Biochemist: Which surface of the target does this binder cover? The target is a molybdopterin synthase sulfur carrier subunit from the Terrabacteria group, and the binder is a nanobody.

Target: MASRILKAVITHEMRPHRPMKIAIKLFAGLRDRAGTGDLSVELPEGATVRDAIEAAQHNAPKKWAAPTSLMAAVNNEYVEFTDTVADGDELALIPPVSGG

Starting nanobody: QVQLQESGGGLVAAGGSLRLSCAASGNIFNIFWMGWYRQAPGKERELVASITSEGRTRYADSVKGRFTISRDNAKNTVYLAMASLKPEDTAVYYCAAFKYLDGGVISPGIRSEYYWGQGTQVTVSS

Here is the predicted structure of the unmutated complex.
């Protein structure tokens, strides 16, 4: 027990810096426009929901534009585009009911 | 391969100002993000400021209102203007760039990488 705790403390300080991975879910018309309903993107530390949306646009099979009133949820909770994301988060992109 | 070259560090009195520069060269396409980290003795490396290719900026709470990150896209150079410097700002400052390696297709296993400068020392005396 003590050996594992000490080892974890030592290796924590020596860990290489790694990108975050975010799972992105595209619903409704966004799925069709992007060419997929699921993406995995890598993002730098401190990245926001807006950064994740831009990565999804850049990395999708088809080029797609974000609707003007696109909504976002992280782990099933609505968020602002300025909120940060964390490694392993699931980001759902929800288009407006009136379509864009 | 991206090369980052930092300049502008040094010794400055408390309340003073410095401007750091970071020039990117080499394979600079698809650099999504550039930023400044710092690491003080005995502390973990922390993100200080960042700027995206679209120009959006972010700052650590400890430097908001005192530091300004900016970029010159024509020169592929990022700047950190540091004002109202405090002894607690003393650290090695590292420029970093975040780049996608596969040109924008994402699937499990797609590579992205951070690139780092060598660091520049900033020392703020009391």
């Amino acid at each position: 027990m003590a050996s594992r705790i000490l080892k974890a403390v030592i290796t924590h300080e020596m860990r290489p810096h790694r990108p975050m991975k975010i799972a992105i879910k595209l619903f409704a018309g966004l799925r069709d426009r992007a060419g997929t309903g699921d993406l995995s993107v890598e993002l730098p530390e401190g990245a926001t929901v807006r950064d994740a949306i831009e990565a999804a646009q850049h990395n999708a099979p088809k080029k797609w534009a974000a609707p003007t009133s696109l909504m976002a949820a992280v782990n099933n909770e609505y968020v602002e585009f300025t909120d940060t994301v964390a490694d392993g988060d699931e980001l759902a992109l929800i288009p407006p009911v009136s379509g864009g | 391969q991206v090369q980052l070259q930092e300049s502008g560090g040094g010794l400055v009195a408390a309340g003073g100002s410095l401007r750091l520069s970071c020039a990117a060269s080499g394979n600079i396409f698809n650099i999504f993000w550039m930023g400044w980290y710092r690491q003080a003795p005995g502390k973990e490396r922390e993100l200080v400021a960042s700027i995206t290719s679209e120009g959006r900026t972010r700052y650590a709470d400890s430097v908001k209102g005192r530091f300004t990150i900016s970029r010159d896209n024509a020169k592929n150079t990022v700047y950190l203007a540091m004002a109202s410097l405090k002894p607690e700002d003393t650290a090695v400052y590292y420029c970093a760039a975040f780049k996608y390696l596969d040109g924008g297709v994402i699937s499990p296993g797609i590579r992205s990488e951070y690139y780092w400068g060598q660091g520049t020392q900033v020392t703020v005396s009391s």

Structural biologist: It covers a strand and loop from the target's Glu42 to Gly46, flanked by His17 and Pro19 on one side and a helix bearing Asp51 and Glu54 on the other. The patch is acidic, with the target's Pro44 nestled among the binder's Phe32, Trp33, Phe98 and Tyr114. Numbering is sequential along each chain, with no antibody scheme. All structures and binding outcomes here are computed, and none has been measured.

Biochemist: How does predicted affinity change with S112W, in CDR3?

Structural biologist: It falls sharply. The binder's Ser112 lies against the target's Glu42, hydrogen bonding through both backbone and side chain. With tryptophan, no reliable complex emerges, perhaps because the large ring cannot fit so near the strand.

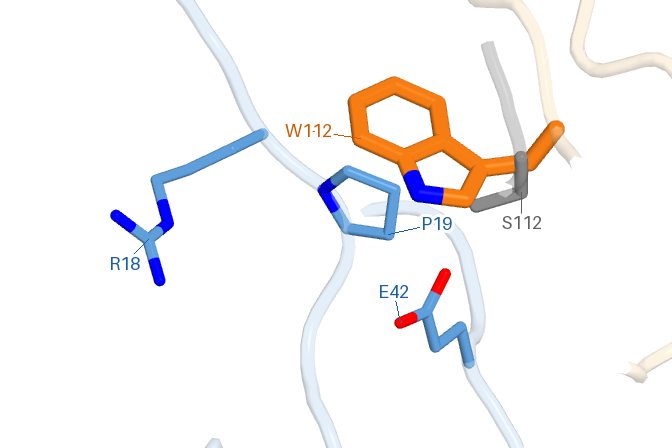
S112W by the target's Arg18, Pro19 and Glu42, with the old side chain gray, the new one orange and target residues blue. The close-ups each come from a single predicted structure, whose polar contacts are dashed; the text follows the consensus of the predictions, so the two can differ.

Biochemist: Is the design with Y100L, G104V and S112I, all in CDR3, a poorer binder than the parent?

Structural biologist: Yes, far poorer by prediction, and its placement is uncertain. Tyr100 and Ser112 both hydrogen bond to the target's Glu42, which leucine and isoleucine side chains cannot do. Gly104 has no stable contact. No single swap can be blamed.

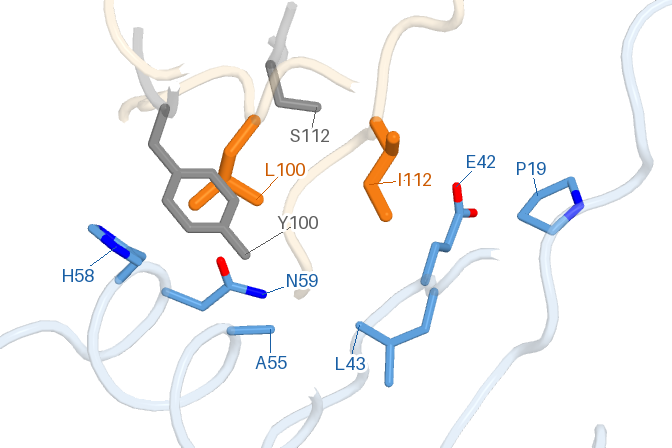
Y100L and S112I near the target's Glu42, Leu43 and Ala55.

Biochemist: Would F32Y, Y100D and V105Y be a step backward?

Structural biologist: Yes, predicted binding worsens greatly, with no dependable pose. Phe32 in CDR1 rests on the target's Leu43, Pro44 and Asp51, while Val105 has no regular partner. Aspartate at 100 trades a hydrogen-bonding ring for negative charge near an acidic surface, a plausible but unisolated cause.

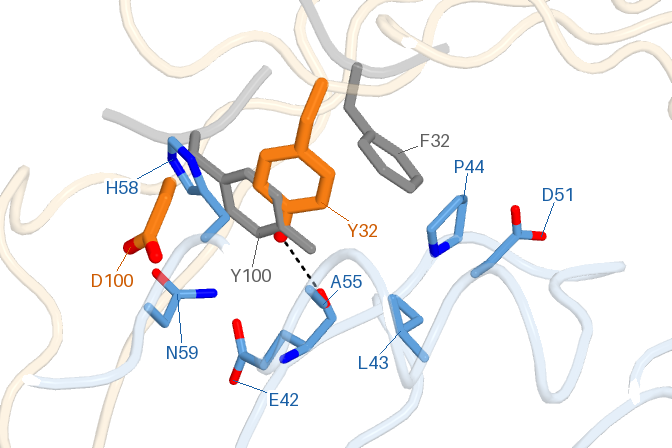
F32Y and Y100D with the target's Glu42, Leu43, Pro44 and Asp51.

Biochemist: Would you keep F98W or drop it?

Structural biologist: Drop it; predicted binding suffers badly. Phe98 in CDR3 fits against the target's Pro19, Glu42, Leu43 and Pro44. The tryptophan design cannot be docked with confidence, suggesting that this central spot has little room to spare.

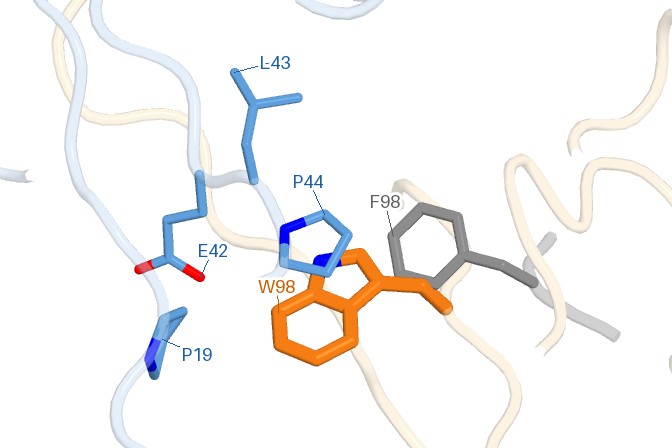
F98W among the target's Pro19, Glu42, Leu43 and Pro44.

Biochemist: Does W33Y, in CDR1, enhance affinity, reduce it or leave it alone?

Structural biologist: It is predicted to reduce it. Either ring touches the target's Pro44, but with tyrosine the framework loosens: the binder's Tyr37 loses its hydrogen bonds to the target's His17 and Glu45, and its Leu47 leaves Glu45. The larger tryptophan may help seat that face.

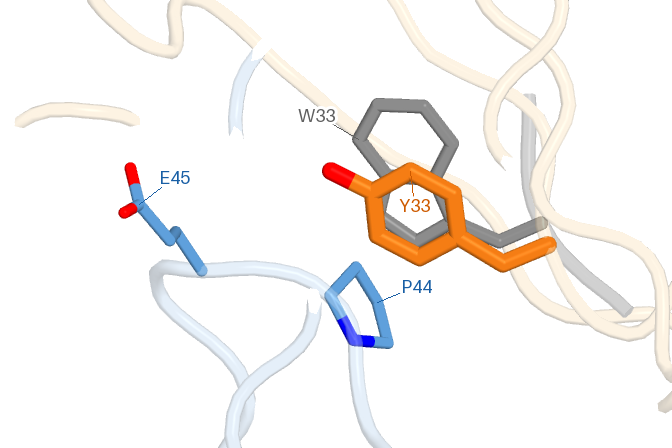
W33Y beside the target's Pro44 and Glu45.

Biochemist: Does Y114H improve binding, or is it a liability?

Structural biologist: It's a serious liability in the prediction, leaving no trustworthy pose. Tyr114 in CDR3 lies on the target's His17 and Pro44 and hydrogen bonds to the backbone of Glu45. Histidine can form hydrogen bonds too, but may be too short for this one.

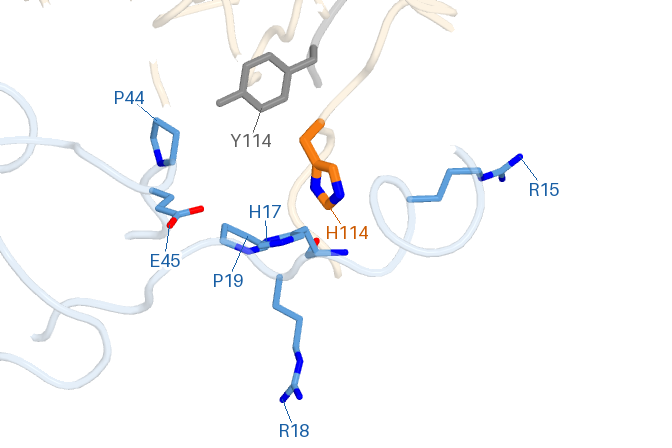
Y114H near the target's His17, Pro19, Pro44 and Glu45.

Biochemist: What happens to predicted affinity with Y114F?

Structural biologist: It drops steeply, and the binder finds no convincing position. Phenylalanine keeps the ring and removes only the hydroxyl. Together with histidine, that suggests the target's Glu45 backbone needs a hydrogen bond delivered at tyrosine's reach.

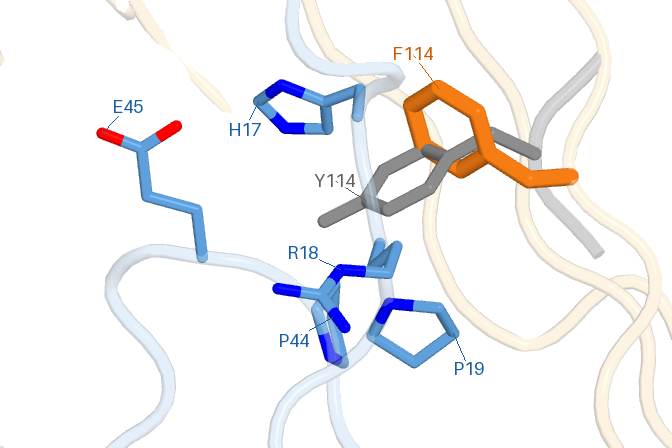
Y114F, overlaid on the parent's pose, near the target's His17, Pro44 and Glu45.

Biochemist: Is the S112K design a weaker binder than the parent?

Structural biologist: Yes, it is expected to be much weaker. Lysine might seem a natural partner for the target's Glu42, yet serine's close hydrogen bonding gives way to an unresolved pose. As with tryptophan, size probably matters here.

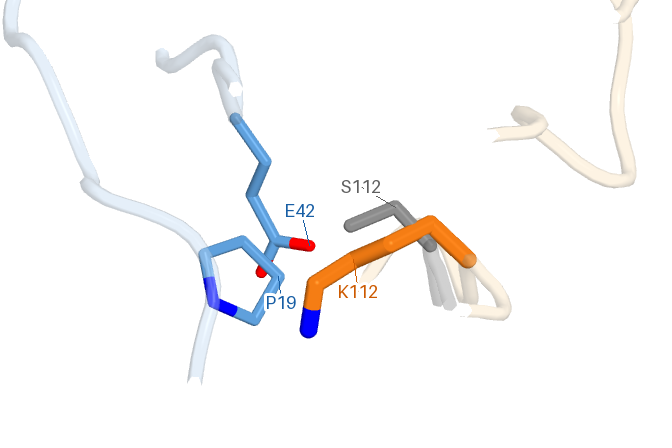
S112K, overlaid on the parent's pose, by the target's Pro19 and Glu42.

Biochemist: Would F29S, F98L and I106A set the binder back?

Structural biologist: Yes, modelled binding worsens. Positions 29 and 106 make no lasting contact before or after. Leu98 keeps the target's Pro19, Leu43 and Pro44 but misses Glu42. The binder shifts, gaining a salt bridge from its Arg45 to the target's Glu45 and a backbone bond from its Ile110 to Ser40. However, its Phe32 leaves Pro44 and Asp51, and its Tyr37 stops bonding to His17. Leucine may underfill the site, though it isn't tested alone.

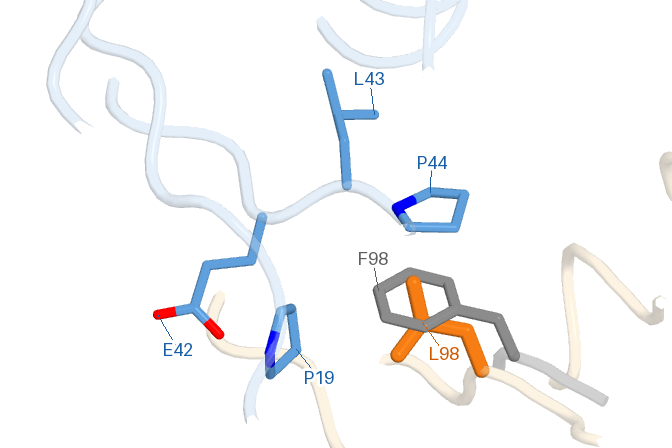
F98L with the target's Pro19, Glu42, Leu43 and Pro44.

Biochemist: Keep or drop E54Y, in the binder's CDR2?

Structural biologist: Keep it; predicted binding improves, and this becomes the parent. The binder's glutamate only grazes the target's own Glu54, a like charge. Tyrosine lies along the target's Arg50, Asp51 and Glu54, hydrogen bonding to Asp51's side chain and backbone. The pose shifts: the binder's Ile110 pairs with the target's Ser40 backbone, and its Arg56 moves away from the like-charged Arg50, giving up a salt bridge to Glu54. Replacing an acid with a hydrogen-bonding ring seems to suit this helix.

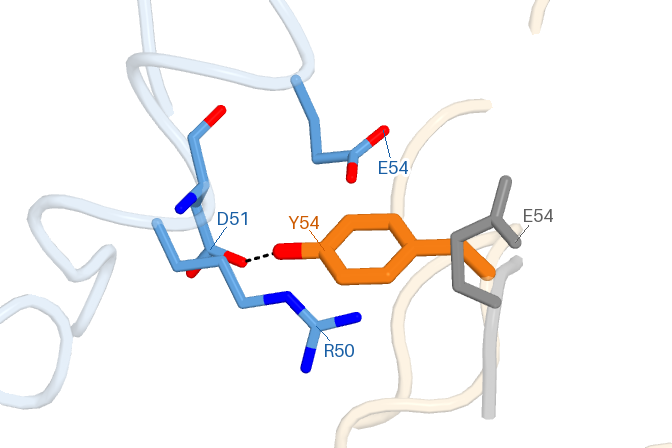
E54Y against the target's Arg50, Asp51 and Glu54.

Biochemist: How would you categorise Y54F?

Structural biologist: Strongly affinity-reducing, as computed. Without the hydroxyl, the bonds to the target's Asp51 vanish and the ring slides toward Glu54, Gln57 and His58. The binder's Tyr37 and Leu47 also let go of the target's Glu45. The hydroxyl appears to anchor the ring.

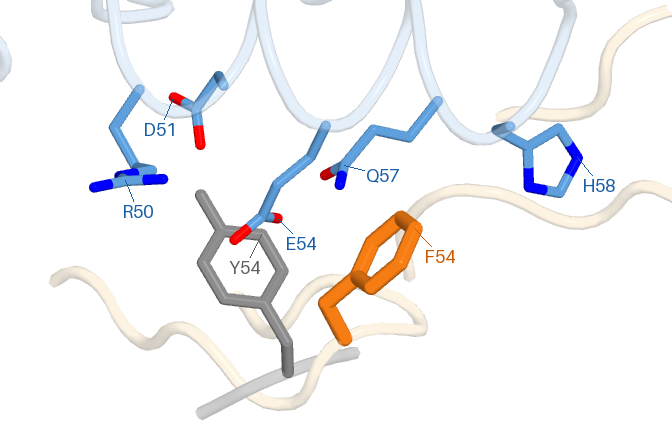
Y54F along the target's Arg50, Asp51, Glu54, Gln57 and His58.

Biochemist: Are F98L, I106L and I110T together a help or a liability?

Structural biologist: A major predicted liability, with no credible complex. In the parent, Phe98 fills its central site, Ile106 touches the target's Pro61, and Ile110 lies on Val41 and Asn59 while pairing with Ser40. Shrinking the side chains at 98 and 110 could weaken nonpolar packing, but the effects can't be separated.

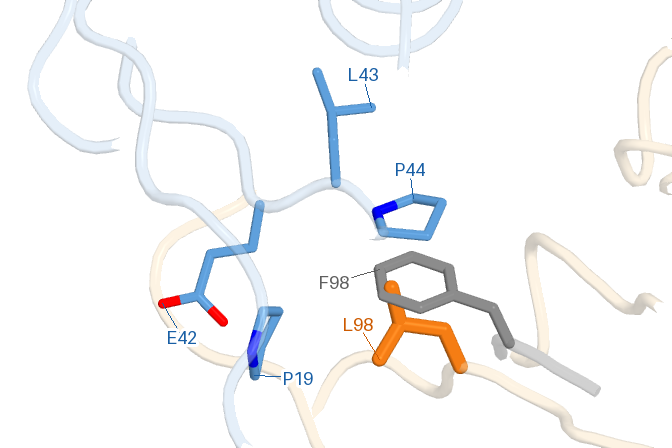
F98L amid the target's Pro19, Glu42, Leu43 and Pro44.

Biochemist: Describe the change in predicted affinity from R56S, P108V and S112G.

Structural biologist: It rises greatly, making this the parent. Ser56 in CDR2 gives up arginine's salt bridge to the target's Asp51, and position 108 has no settled contact either way. Gly112 loses the side-chain bond to the target's Glu42 but keeps the backbone one. The binder's Arg111 now lies on Glu42, and its Arg58 shifts its packing from Gly46 to Thr48. Glycine may let CDR3 settle against the strand, consistent with larger residues faring poorly there. Still, the contacts don't fully explain the gain, and no one swap earns the credit.

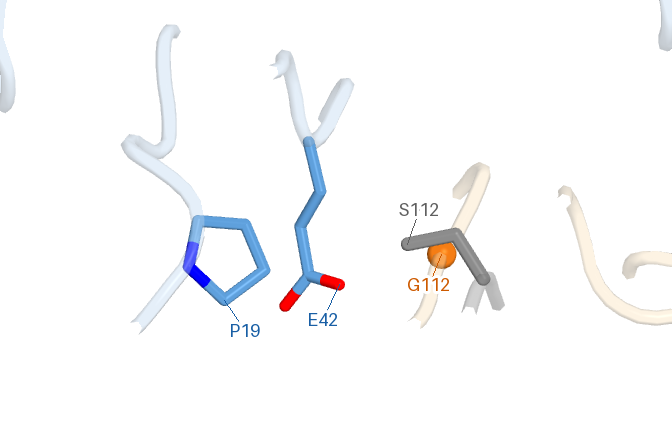
S112G by the target's Pro19 and Glu42.

Biochemist: Is the I110V design a poorer binder than this parent?

Structural biologist: Yes, the prediction is poorer. Both residues pair backbone to backbone with the target's Ser40 and Glu42 and touch Leu39 and Val41. Isoleucine also reaches Ala56 and Asn59, whereas valine meets His58. The extra carbon probably fills the space between strand and helix better.

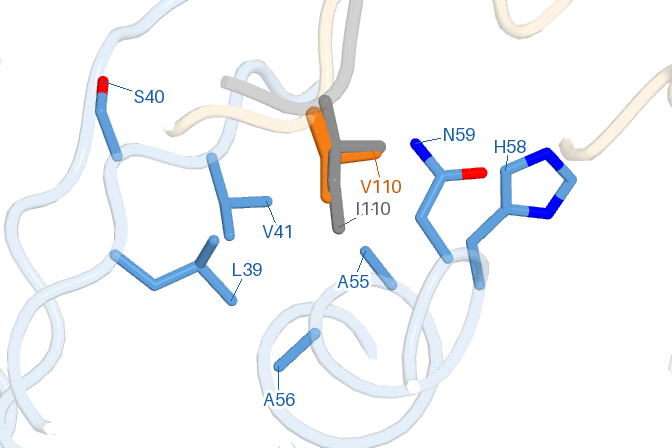
I110V between the target's Leu39, Ser40 and Val41 and its Ala56, His58 and Asn59.

Biochemist: Would S56F, G109P and R111P be a step backward?

Structural biologist: Yes, a long one in the prediction. Phe56 gains the target's Arg50, and Pro109 meets Lys21 and Ser40 through Glu42, where glycine only brushes Ser40. But Pro111 largely loses arginine's contact with Glu42, the binder's Phe32 leaves Pro44, and its Tyr37 and Leu47 release Glu45. Prolines flanking Ile110 may distort the loop, though that isn't isolated. New contacts at the edge don't seem to repay losses at the centre.

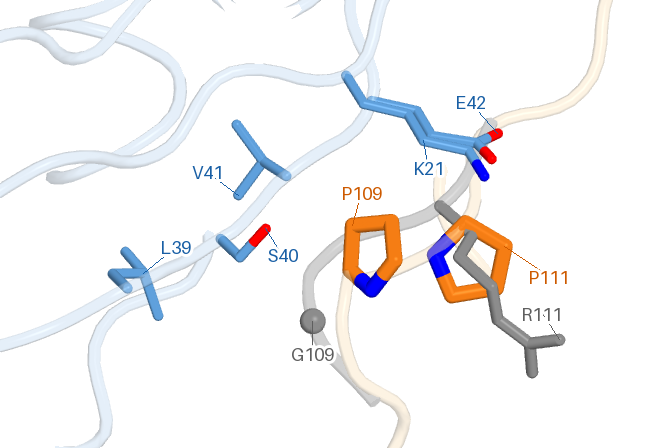
G109P and R111P beside the target's Lys21, Ser40, Val41 and Glu42.

Biochemist: Would you keep Y54W, R58D and F98Y?

Structural biologist: Drop them; expected binding suffers heavily, and the pose is unreliable. Each is a suspect. Trp54 lacks the hydroxyl that bonds to the target's Asp51. Asp58 puts an acid where arginine bonds to the target's Gly46 backbone and lies on Thr48. Tyr98 adds a hydroxyl to an apparently snug site.

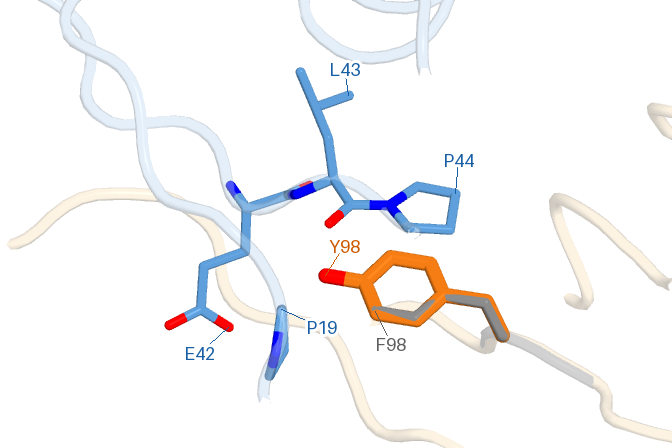
F98Y, overlaid on the parent's pose, with the target's Pro19, Glu42, Leu43 and Pro44.

Biochemist: Is Y54K affinity-enhancing, reducing or neutral?

Structural biologist: Sharply reducing, by prediction. Lysine forms a salt bridge with the target's Glu54 but loses tyrosine's hold on Arg50 and Asp51. The binder's Phe32 also comes off the target's Glu54 and Ala55, and its Arg58 off Thr48. Opposite charge evidently doesn't substitute for the ring and hydroxyl together.

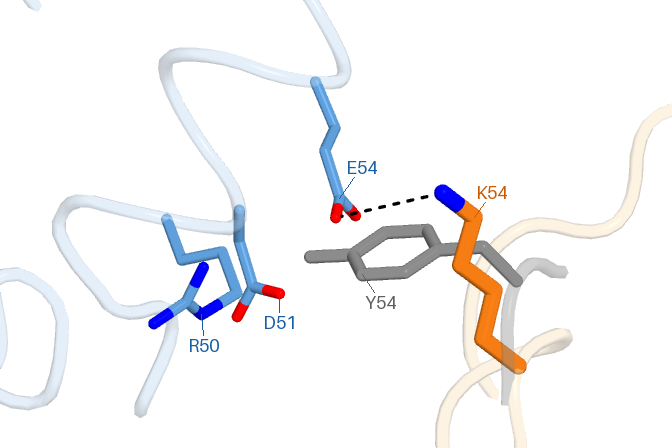
Y54K facing the target's Arg50, Asp51 and Glu54.

Biochemist: Does Y100S help binding or hurt it?

Structural biologist: It's a large predicted liability. Tyr100 bonds to the target's Glu42 backbone and rests on Ala55, and serine holds neither. The binder's Asn30 gains a hydrogen bond to the target's His58, but its Phe32 and Tyr54 lose packing on the helix. A hydroxyl seems useful here only with the ring to carry it.

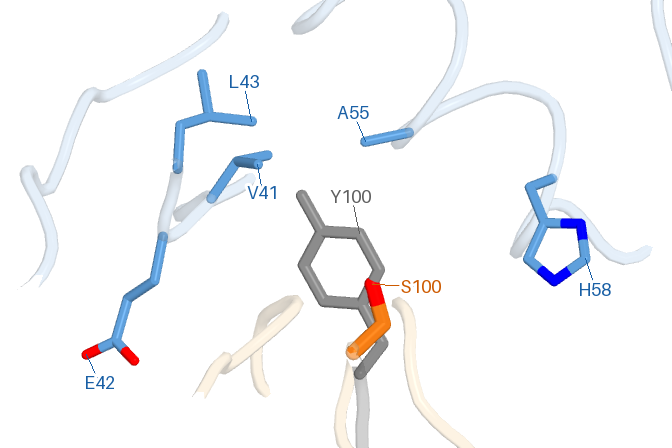
Y100S near the target's Glu42, Leu43 and Ala55.

Biochemist: What does I106L do to predicted affinity?

Structural biologist: It holds about steady, so the parent stays. Isoleucine touches the target's Thr36, and leucine touches Pro61 instead. This peripheral part of CDR3 seems to accept either shape.

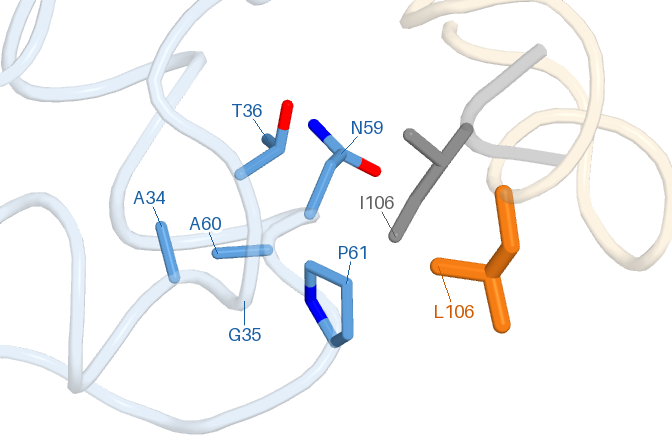
I106L near the target's Thr36 and Pro61.

Biochemist: Which design comes out best overall?

Structural biologist: The one carrying E54Y, R56S, P108V and S112G. It is predicted to bind far better than the start, with a confidently modelled interface.

Its sequence is: QVQLQESGGGLVAAGGSLRLSCAASGNIFNIFWMGWYRQAPGKERELVASITSYGSTRYADSVKGRFTISRDNAKNTVYLAMASLKPEDTAVYYCAAFKYLDGGVISVGIRGEYYWGQGTQVTVSS

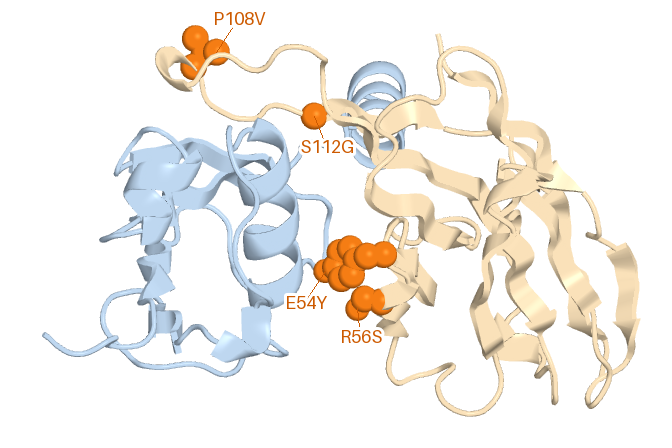
The whole final complex, with the target pale blue, the binder pale orange and side chains differing from the start as orange spheres.

Biochemist: So what does this target want from a binder?

Structural biologist: The predictions favor aromatic rings around the target's Pro44: the binder's Phe32, Trp33, Phe98 and Tyr114, with tryptophan preferred at 33 and phenylalanine at 98. They favor tyrosine at 54, 100 and 114, where a ring packs while its hydroxyl reaches the target's Asp51, Glu42 backbone or Glu45 backbone, respectively. Along the target's strand, they favor backbone pairing, with isoleucine at 110 and a very small residue at 112. Position 106 looks more forgiving.

They disfavor bulk at 112, resizing 98, removing those tyrosine hydroxyls, and swaps that pull the framework's Tyr37 and Leu47 off the target's Glu45. Added acids and prolines beside 110 are suspect, though seen only in combinations. And although the surface is acidic, lysine fares badly at both 54 and 112, so the predictions favor close fit and well-placed hydrogen bonds over simply adding positive charge.